User: The target is a MoaD family protein from Thermococcus sp. LS2, possibly one domain of a longer chain. The binder is a nanobody.
Target sequence: MKTVHLMYAGKVSEITGKLKEDIKIDDECTVYDLLKKLTMRYTPGFKKEVFDPEKAETMPDVIILINGSIVRDFNKKLNDGDFVSILQAVSGG
Starting nanobody: QVQLQESGGGLVQPGGSLRLSCAASGSISGIIELGWYRQPPGKQREWVATITIDDDIFYADSVKGRFAISRDNAKNTVYLQMNDLKPEDTAVYYCNAVKGPDVSWGQGTQVTVSS

Backbone model:
């Protein structure tokens, strides 16, 4: 059993109604598995605006950060204590 | 462990500019994200901008092109340059720092845009 720390920004925080939450995950949970879990928890807005689990794709403006670094490979396994930021944003740099 | 102090807020006319500063002190090693949030009157705190440990910069749609986040590592300070200010930018502005599992917040600085 692992715990990850999520922070939501932009429209994502409106969809979840939260700025931050902690989620317990199993030892084999990947980024994809986490995003799918959030999609099911925050239906229907998360699927519509953030992540489509059937396509395994985020919306174009959605950025996933793990520990401050951009992650594009959703097959990456999550570690206990990871800080995951989900932003719907426009890149400025 | 991380202590944050905002400054630079004030009253400004529409179209004006302000520069906010946020000084970080305490156990500042290991900060992975620095950002700005704001809380408009009667509304929830909303995200404005983030700068990451890799120097990637992200903005909320409502401020893109008008606001600029930057940092000075020698001074442990993050800045928000706010240009072309509008009445809807009126809010208490907070900086935050993410270190490991923890998010630290400053006390806030009031920005009021009014004619």
């Amino acid at each position: 059993m692992k715990t990850v720390h999520l922070m939501y920004a932009g429209k994502v925080s409106e969809i979840t109604g939260k700025l931050k939450e902690d989620i317990k995950i199993d030892d084999e949970c990947t980024v994809y598995d986490l995003l799918k879990k959030l999609t099911m928890r925050y239906t229907p807005g998360f699927k519509k605006e953030v992540f489509d689990p059937e396509k395994a794709e985020t919306m174009p403006d959605v950025i996933i950060l793990i520990n401050g670094s951009i992650v594009r490979d959703f097959n990456k396994k999550l570690n206990d204590g990871d800080f995951v930021s989900i932003l719907q944003a426009v890149s400025g740099g | 462990q991380v202590q944050l102090q905002e400054s630079g807020g004030g009253l400004v006319q529409p179209g004006g500019s302000l520069r906010l500063s946020c000084a970080a002190s305490g156990s500042i090693s290991g900060i992975i994200e620095l950002g700005w949030y704001r809380q408009p009157p009667g509304k929830q705190r909303e995200w404005v901008a983030t700068i990451t440990i890799d120097d990637d910069i992200f903005y909320a749609d409502s401020v893109k092109g008008r606001f600029a986040i930057s940092r000075d590592n020698a001074k442990n300070t993050v800045y928000l340059q706010m240009n072309d200010l509008k009445p809807e930018d009126t809010a208490v502005y907070y900086c935050n720092a993410v270190k490991g599992p923890d998010v630290s917040w400053g006390q806030g600085t009031q920005v009021t845009v009014s004619s």
Where does the nanobody sit, and what holds it there?

Expert: It covers a face built from target strands, with greasy residues I63, L65, L87 and A89 at the centre. Around them lie M7, F83 and polar or glycine-rich loops: N67 to I70, G81 and D82, and the G92-G93 tail. Numbering simply runs along each chain. In CDR2, binder F58 fills the greasy centre, T52 packs on L65, D54 hydrogen-bonds to S69, and the backbones of I57 and Y59 pair with G92 and V90. In CDR1, I32 packs on N67 and F83, while E33 hydrogen-bonds to S85. CDR3 adds V98 on F83 and P101 on H5. All of this is computed, not measured: a structure prediction model scored each interface, and every effect on binding is read from that.

User: Start with two CDR2 swaps, T52->N and D56->L. T52 packs on target L65 and D56 on I70. How does this mutant do?

Expert: Computed binding drops sharply, so the parent stays. N52 trades the L65 contact for a side-chain hydrogen bond to the backbone of G68. L56 still packs on I70, but nearby D54 loses its hydrogen bond to S69. A likely factor is that polar asparagine suits greasy L65 less well than threonine's methyl group does, though the two swaps can't be separated.

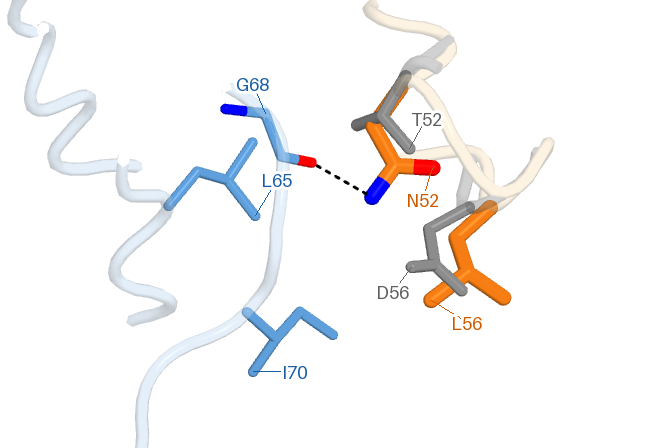
T52->N and D56->L beside target residues L65, G68 and I70, with the old side chains gray, the new ones orange and the target blue. These views use one predicted model apiece and draw its polar contacts as dashes; the text follows the consensus of the predictions, so the two can differ.

User: Next, D54->Q and F58->E, also in CDR2. D54 bonds to S69, and F58 sits among I63, L65, I70, L87 and A89.

Expert: This mutant is expected to hurt binding badly, and the parent is kept. The model gives no trustworthy placement for either new side chain, so there are no new contacts to read. The probable trouble is E58, which would bring a negative charge into a greasy pocket that phenylalanine fills.

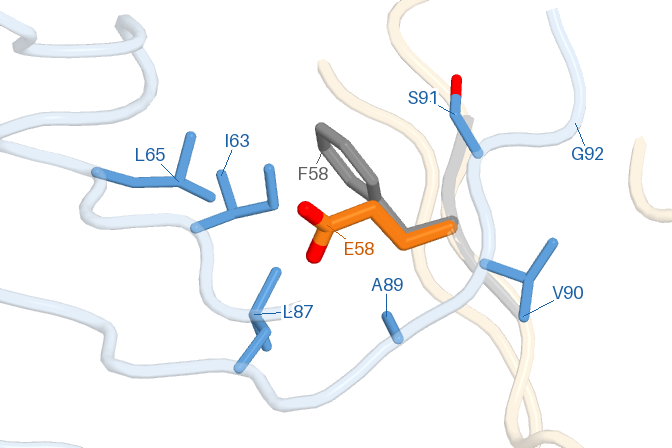
F58->E laid onto the parent's pose, near target residues I63, L65, L87, A89, V90, S91 and G92.

User: What about E33->Y in CDR1 with I57->Y in CDR2? E33 hydrogen-bonds to S85, and I57 packs on G92 and pairs with its backbone.

Expert: It underperforms in silico by a wide margin, leaving the parent in place. Again the predicted placement is too uncertain to compare contacts. Tyrosine is bulkier than glutamate and lacks its charge, so it may be a poor stand-in beside S85, but Y57 could share the blame.

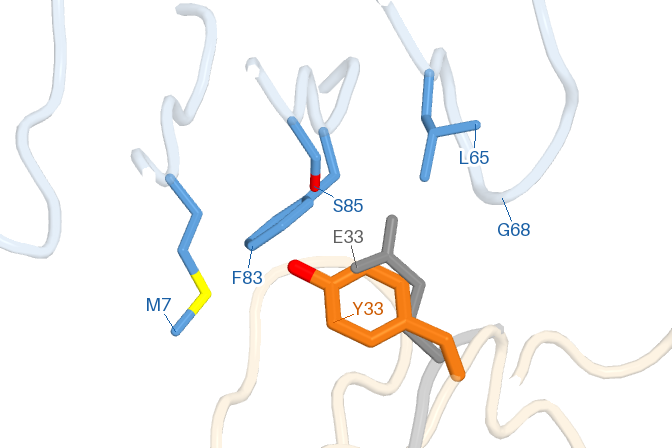
E33->Y laid onto the parent's pose, near target residues M7, L65, G68, F83 and S85.

User: Now I32->P in CDR1 and Y59->H in CDR2. I32 packs on N67 and F83; Y59 packs on G92 and pairs with the backbone of V90.

Expert: The modelled interaction gets weaker, and the parent holds. P32 keeps N67 but loses F83, and H59 has only marginal contact with A89 and V90, without the backbone bond. E33 picks up contacts with L65 and G68, yet D54 loses S69 and I53 loses G68. Proline's smaller, rigid side chain may simply cover F83 less well.

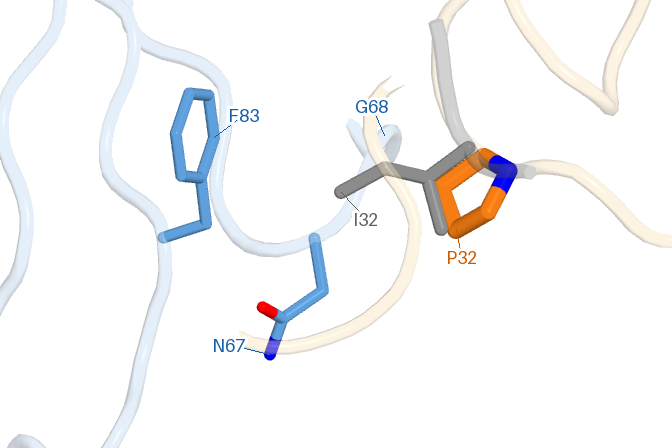
I32->P near target residues N67, G68 and F83.

User: Same CDR1 position, different chemistry: I32->E, together with T52->S in CDR2.

Expert: Computed binding goes down steeply, so this mutant is dropped. E32 still touches N67 but not F83. S52 gives up L65 for a side-chain hydrogen bond to the backbone of G68, and framework residues Y37 and W105 both come away from M7. A charged side chain is probably a bad match for the aromatic ring of F83.

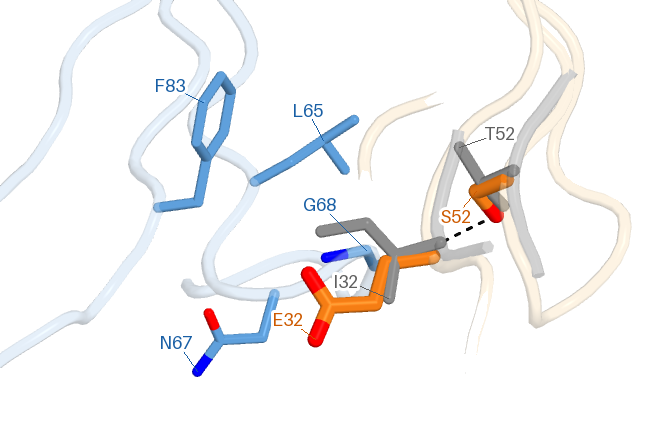
I32->E and T52->S near target residues L65, N67, G68 and F83.

User: Turning to CDR3, try N96->T and P101->F. N96 makes only slight contact with M7, while P101 packs on H5.

Expert: The prediction is much weaker binding, and the parent remains. Neither new side chain is placed reliably, so the contacts can't explain the loss. Phenylalanine is considerably larger than proline and may not fit near H5, but that is a guess.

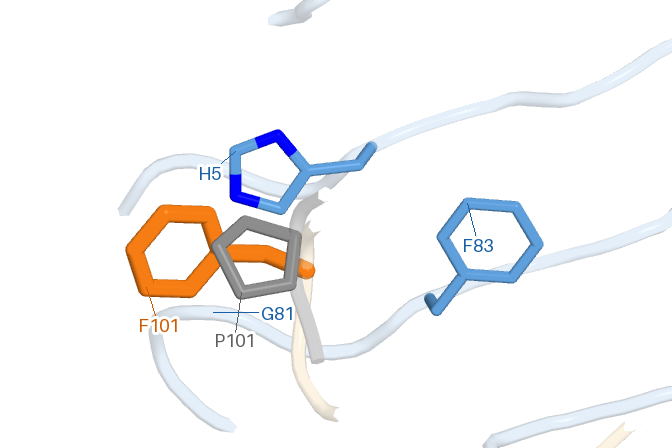
P101->F near target residues H5, G81 and F83.

User: Back to I32 and Y59, this time I32->F with Y59->R.

Expert: This one outperforms the parent in silico and becomes the new parent. F32 packs on N67 and F83 just as I32 did. R59 keeps the backbone hydrogen bond with V90 while giving up the packing on G92, and E33 now also reaches L65. The listed contacts barely change, so they don't really account for the gain, and neither swap can claim it alone.

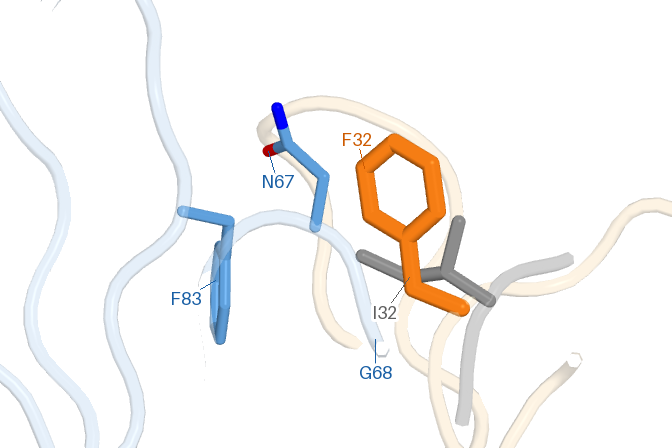
I32->F near target residues N67, G68 and F83.

User: From the parent carrying F32 and R59, consider F32->E and D56->G. D56 now only grazes I70.

Expert: Computed binding falls a long way, and the parent stands. No dependable placement comes out for either residue. E32 would set a negative charge where an aromatic ring had packed against F83, which is a plausible reason; the effect of G56 is unknown.

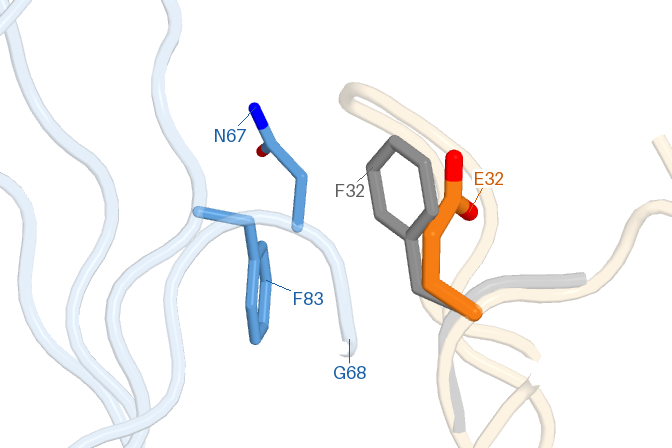
F32->E laid onto the parent's pose, near target residues N67, G68 and F83.

User: Could a larger aromatic work? F32->W in CDR1, with P101->N in CDR3.

Expert: This is expected to hurt substantially, so it isn't carried forward. Locally things look fine: W32 packs on N67, G68 and F83, and N101 hydrogen-bonds to H5 while still packing on it. Elsewhere, though, I57 and R59 lose their backbone bonds with G92 and V90, and F58 loses S91. Perhaps tryptophan's extra bulk disturbs the fit, though N101 came along with it.

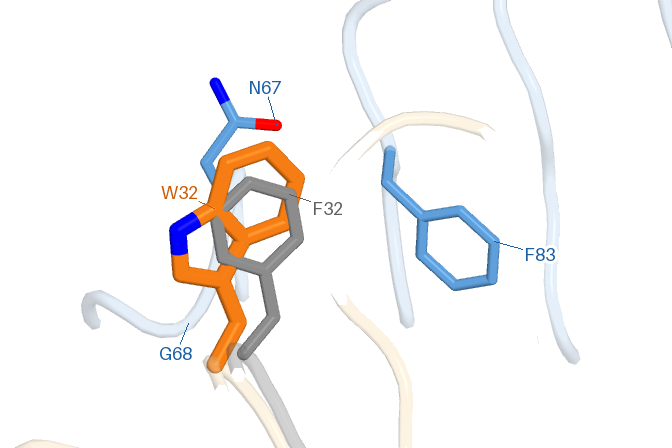
F32->W near target residues N67, G68 and F83.

User: Next, I57->K in CDR2 and G100->H in CDR3. I57 pairs with the backbone of G92, and G100 hardly meets F83.

Expert: The modelled interaction gets stronger, and this mutant takes over as the parent. K57 keeps the backbone bond with G92 and adds packing on G93. H100 packs on F83 and its side chain hydrogen-bonds to the backbone of G81. Y37 moves from M7 to L19, V98 gains M7, and P101 loses H5. Histidine offers a side chain where glycine has none, which may contribute, but the swaps were made together.

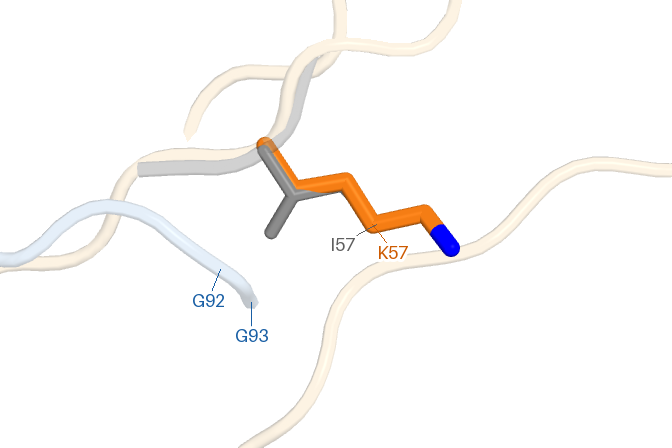
I57->K near target residues G92 and G93.

User: On that parent, F32 packs on N67, G68 and F83. What do F32->I and D56->I do?

Expert: Computed binding goes down heavily, and the parent is retained. I32 keeps N67 and F83 but not G68, I56 grazes I70 much as D56 did, and H100 even gains packing on G81. Those small changes don't explain so large a loss.

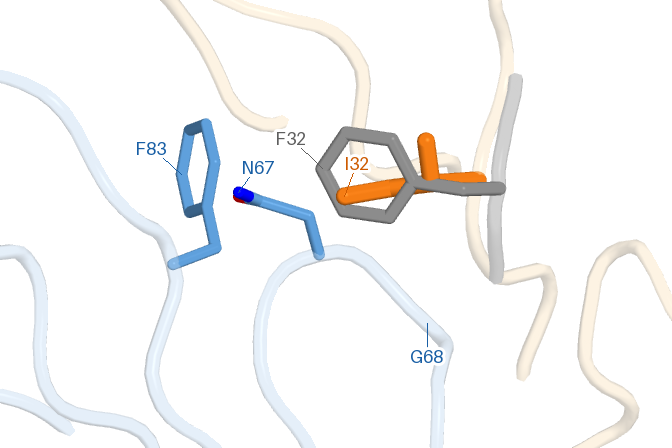
F32->I near target residues N67, G68 and F83.

User: And E33->L with R59->Y? E33 now bonds to S85 and to the backbone of G68; R59 pairs with V90 and also reaches the backbone of G93 through its side chain.

Expert: It does far worse in silico, so the parent is unchanged. The model doesn't settle on a placement for either residue. Leucine's side chain can't form hydrogen bonds, so the links to S85 and G68 could not survive, which likely matters. Y59 restores the starting residue, and its share is unclear.

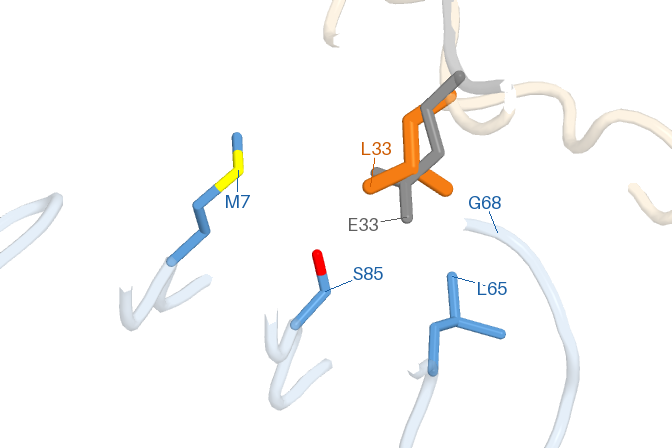
E33->L laid onto the parent's pose, near target residues M7, L65, G68 and S85.

User: Then F32->D in CDR1 and D56->Y in CDR2.

Expert: Predicted binding is much weaker, and the swaps are discarded. D32 holds only N67. Y56 does pack on I70, but H100 shifts to N67 and the backbone of D80, so F83 loses both F32 and H100. Short, charged aspartate is a likely misfit against that ring.

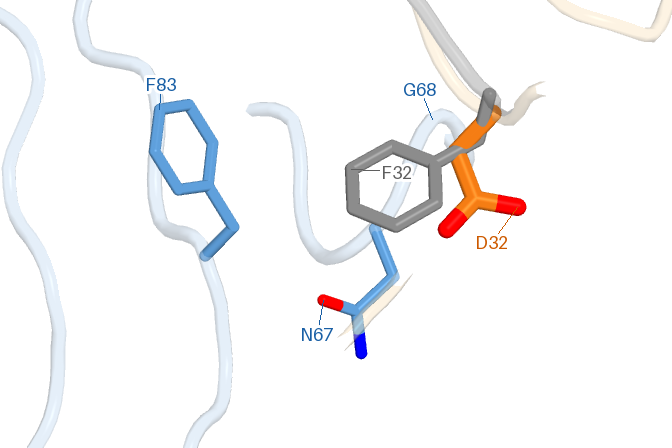
F32->D near target residues N67, G68 and F83.

User: A gentler change: F32->Y, with P101->N. P101 now has only light contact with H5 and F83.

Expert: Computed binding is about level, so the parent stays. Y32 keeps N67 and F83, and N101 hydrogen-bonds to H5, but H100 loses both F83 and the backbone of G81. Gains and losses may offset each other; tyrosine is at least still aromatic.

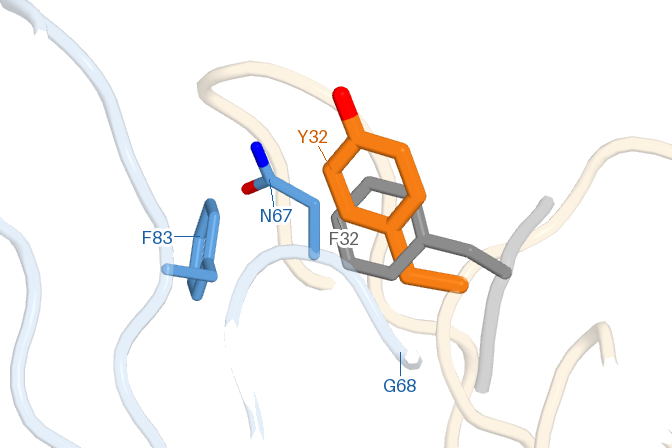
F32->Y near target residues N67, G68 and F83.

User: How about F32->Q and D54->K? D54 only skims G68 and S69 in this parent.

Expert: The mutant underperforms badly in silico and goes no further. Its contacts can't be read, because neither side chain is placed with any certainty. Polar glutamine probably replaces phenylalanine poorly beside F83, while K54 reverses a charge with unknown effect.

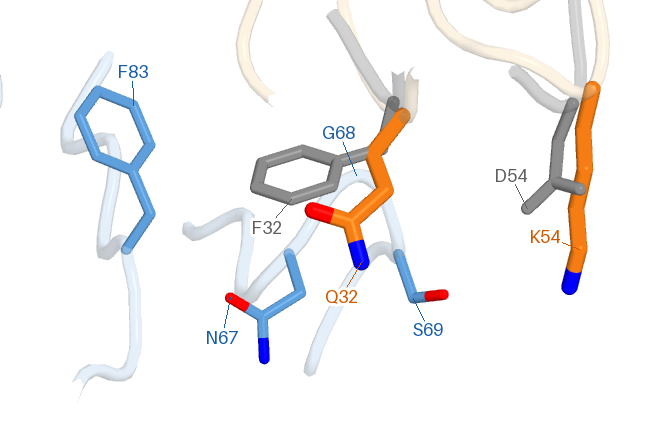
F32->Q and D54->K near target residues N67, G68, S69 and F83.

User: Now the CDR2 neighbours K57->I and F58->V. F58 touches I63, L65, I70, L87, A89 and S91.

Expert: A large drop in computed binding follows, and the parent is kept. V58 packs only on A89, I57 has no lasting target contact, and R59 loses its backbone bond with V90. Valine is probably too small to fill the space phenylalanine occupied.

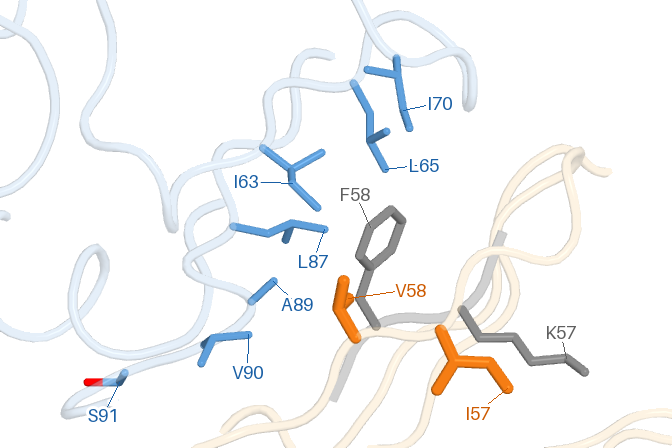
K57->I and F58->V near target residues I63, L65, I70, L87, A89, V90 and S91.

User: Next, F32->L in CDR1 and I53->K in CDR2. I53 lies close to G68 but hardly touches it.

Expert: This mutant is expected to help, and it becomes the parent. L32 keeps N67 and F83 while letting G68 go. K53 packs on G68 and hydrogen-bonds to S69. Beyond the swaps, D56 packs on I70, D61 bonds to Q88 and H100 bonds to N67. Lysine's long polar side chain plausibly suits the S69 loop better than isoleucine, though L32 changed too.

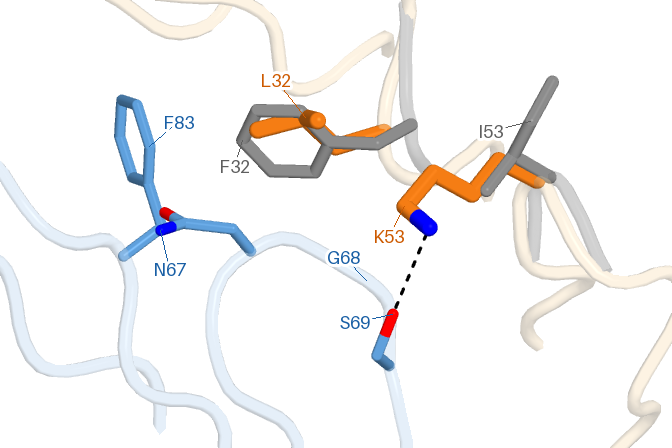
F32->L and I53->K near target residues N67, G68, S69 and F83.

User: From there, L32->I and K53->Q?

Expert: Computed binding goes down, and the parent survives. I32 makes the same contacts as L32. Q53 swaps the G68 and S69 contacts for a side-chain hydrogen bond to the backbone of N67, and D61 loses Q88. Glutamine is shorter than lysine and uncharged, which may be why it does less here.

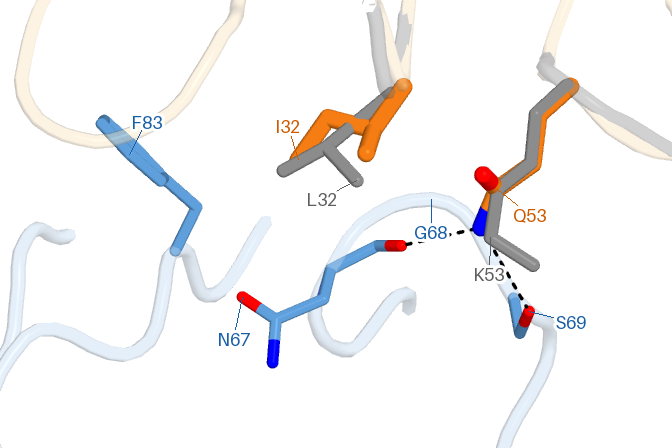
L32->I and K53->Q near target residues N67, G68, S69 and F83.

User: So which design ends up best?

Expert: The parent with L32, K53, K57, R59 and H100, which is predicted to bind far better than the start. Whether it binds in reality is unknown.
Final nanobody: QVQLQESGGGLVQPGGSLRLSCAASGSISGILELGWYRQPPGKQREWVATITKDDDKFRADSVKGRFAISRDNAKNTVYLQMNDLKPEDTAVYYCNAVKHPDVSWGQGTQVTVSS

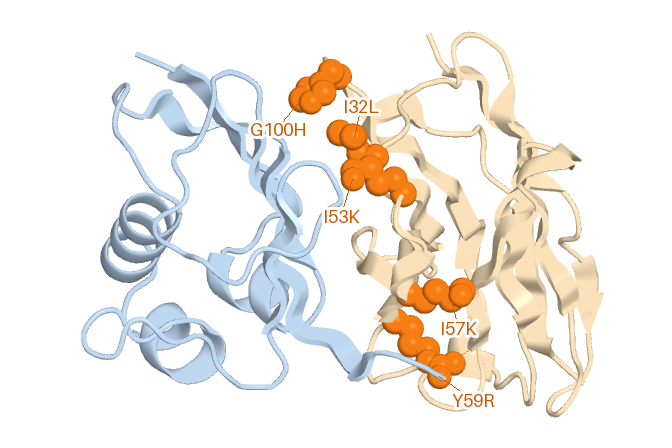
The whole final complex, with the target pale blue, the nanobody pale orange and the side chains that differ from the start as orange spheres.

User: What does this target want from a binder?

Expert: Above all, the predictions favor a large greasy side chain at 58, over I63, L65, I70, L87 and A89; glutamate and valine there both come with heavy losses. Position 32, against N67 and F83, favors a mid-sized greasy residue. Phenylalanine and leucine appear in improved designs and tyrosine holds level, while acids, glutamine, proline and tryptophan all fall short. Isoleucine also loses when it replaces either favorite, though its contacts don't say why.

Around that core, polar groups suit the loops. Keep E33 for S85, since tyrosine and leucine both fare badly. Lysine at 53 reaches G68 and S69, and glutamine does less well. Keep T52 on L65, because asparagine and serine both lose that contact. At 59, arginine looks better than tyrosine or histidine, bonding with V90 and G93. H100 adds contacts with F83, N67 and G81. K57 came in with H100, but it makes no steady contact in the final model, so its own value is uncertain.

Avoid charge beside F83, small or charged residues at 58, and phenylalanine at 101. Replacing D54 or D56 never helps either. Because swaps came in pairs, treat each single-position lesson as a lead to test.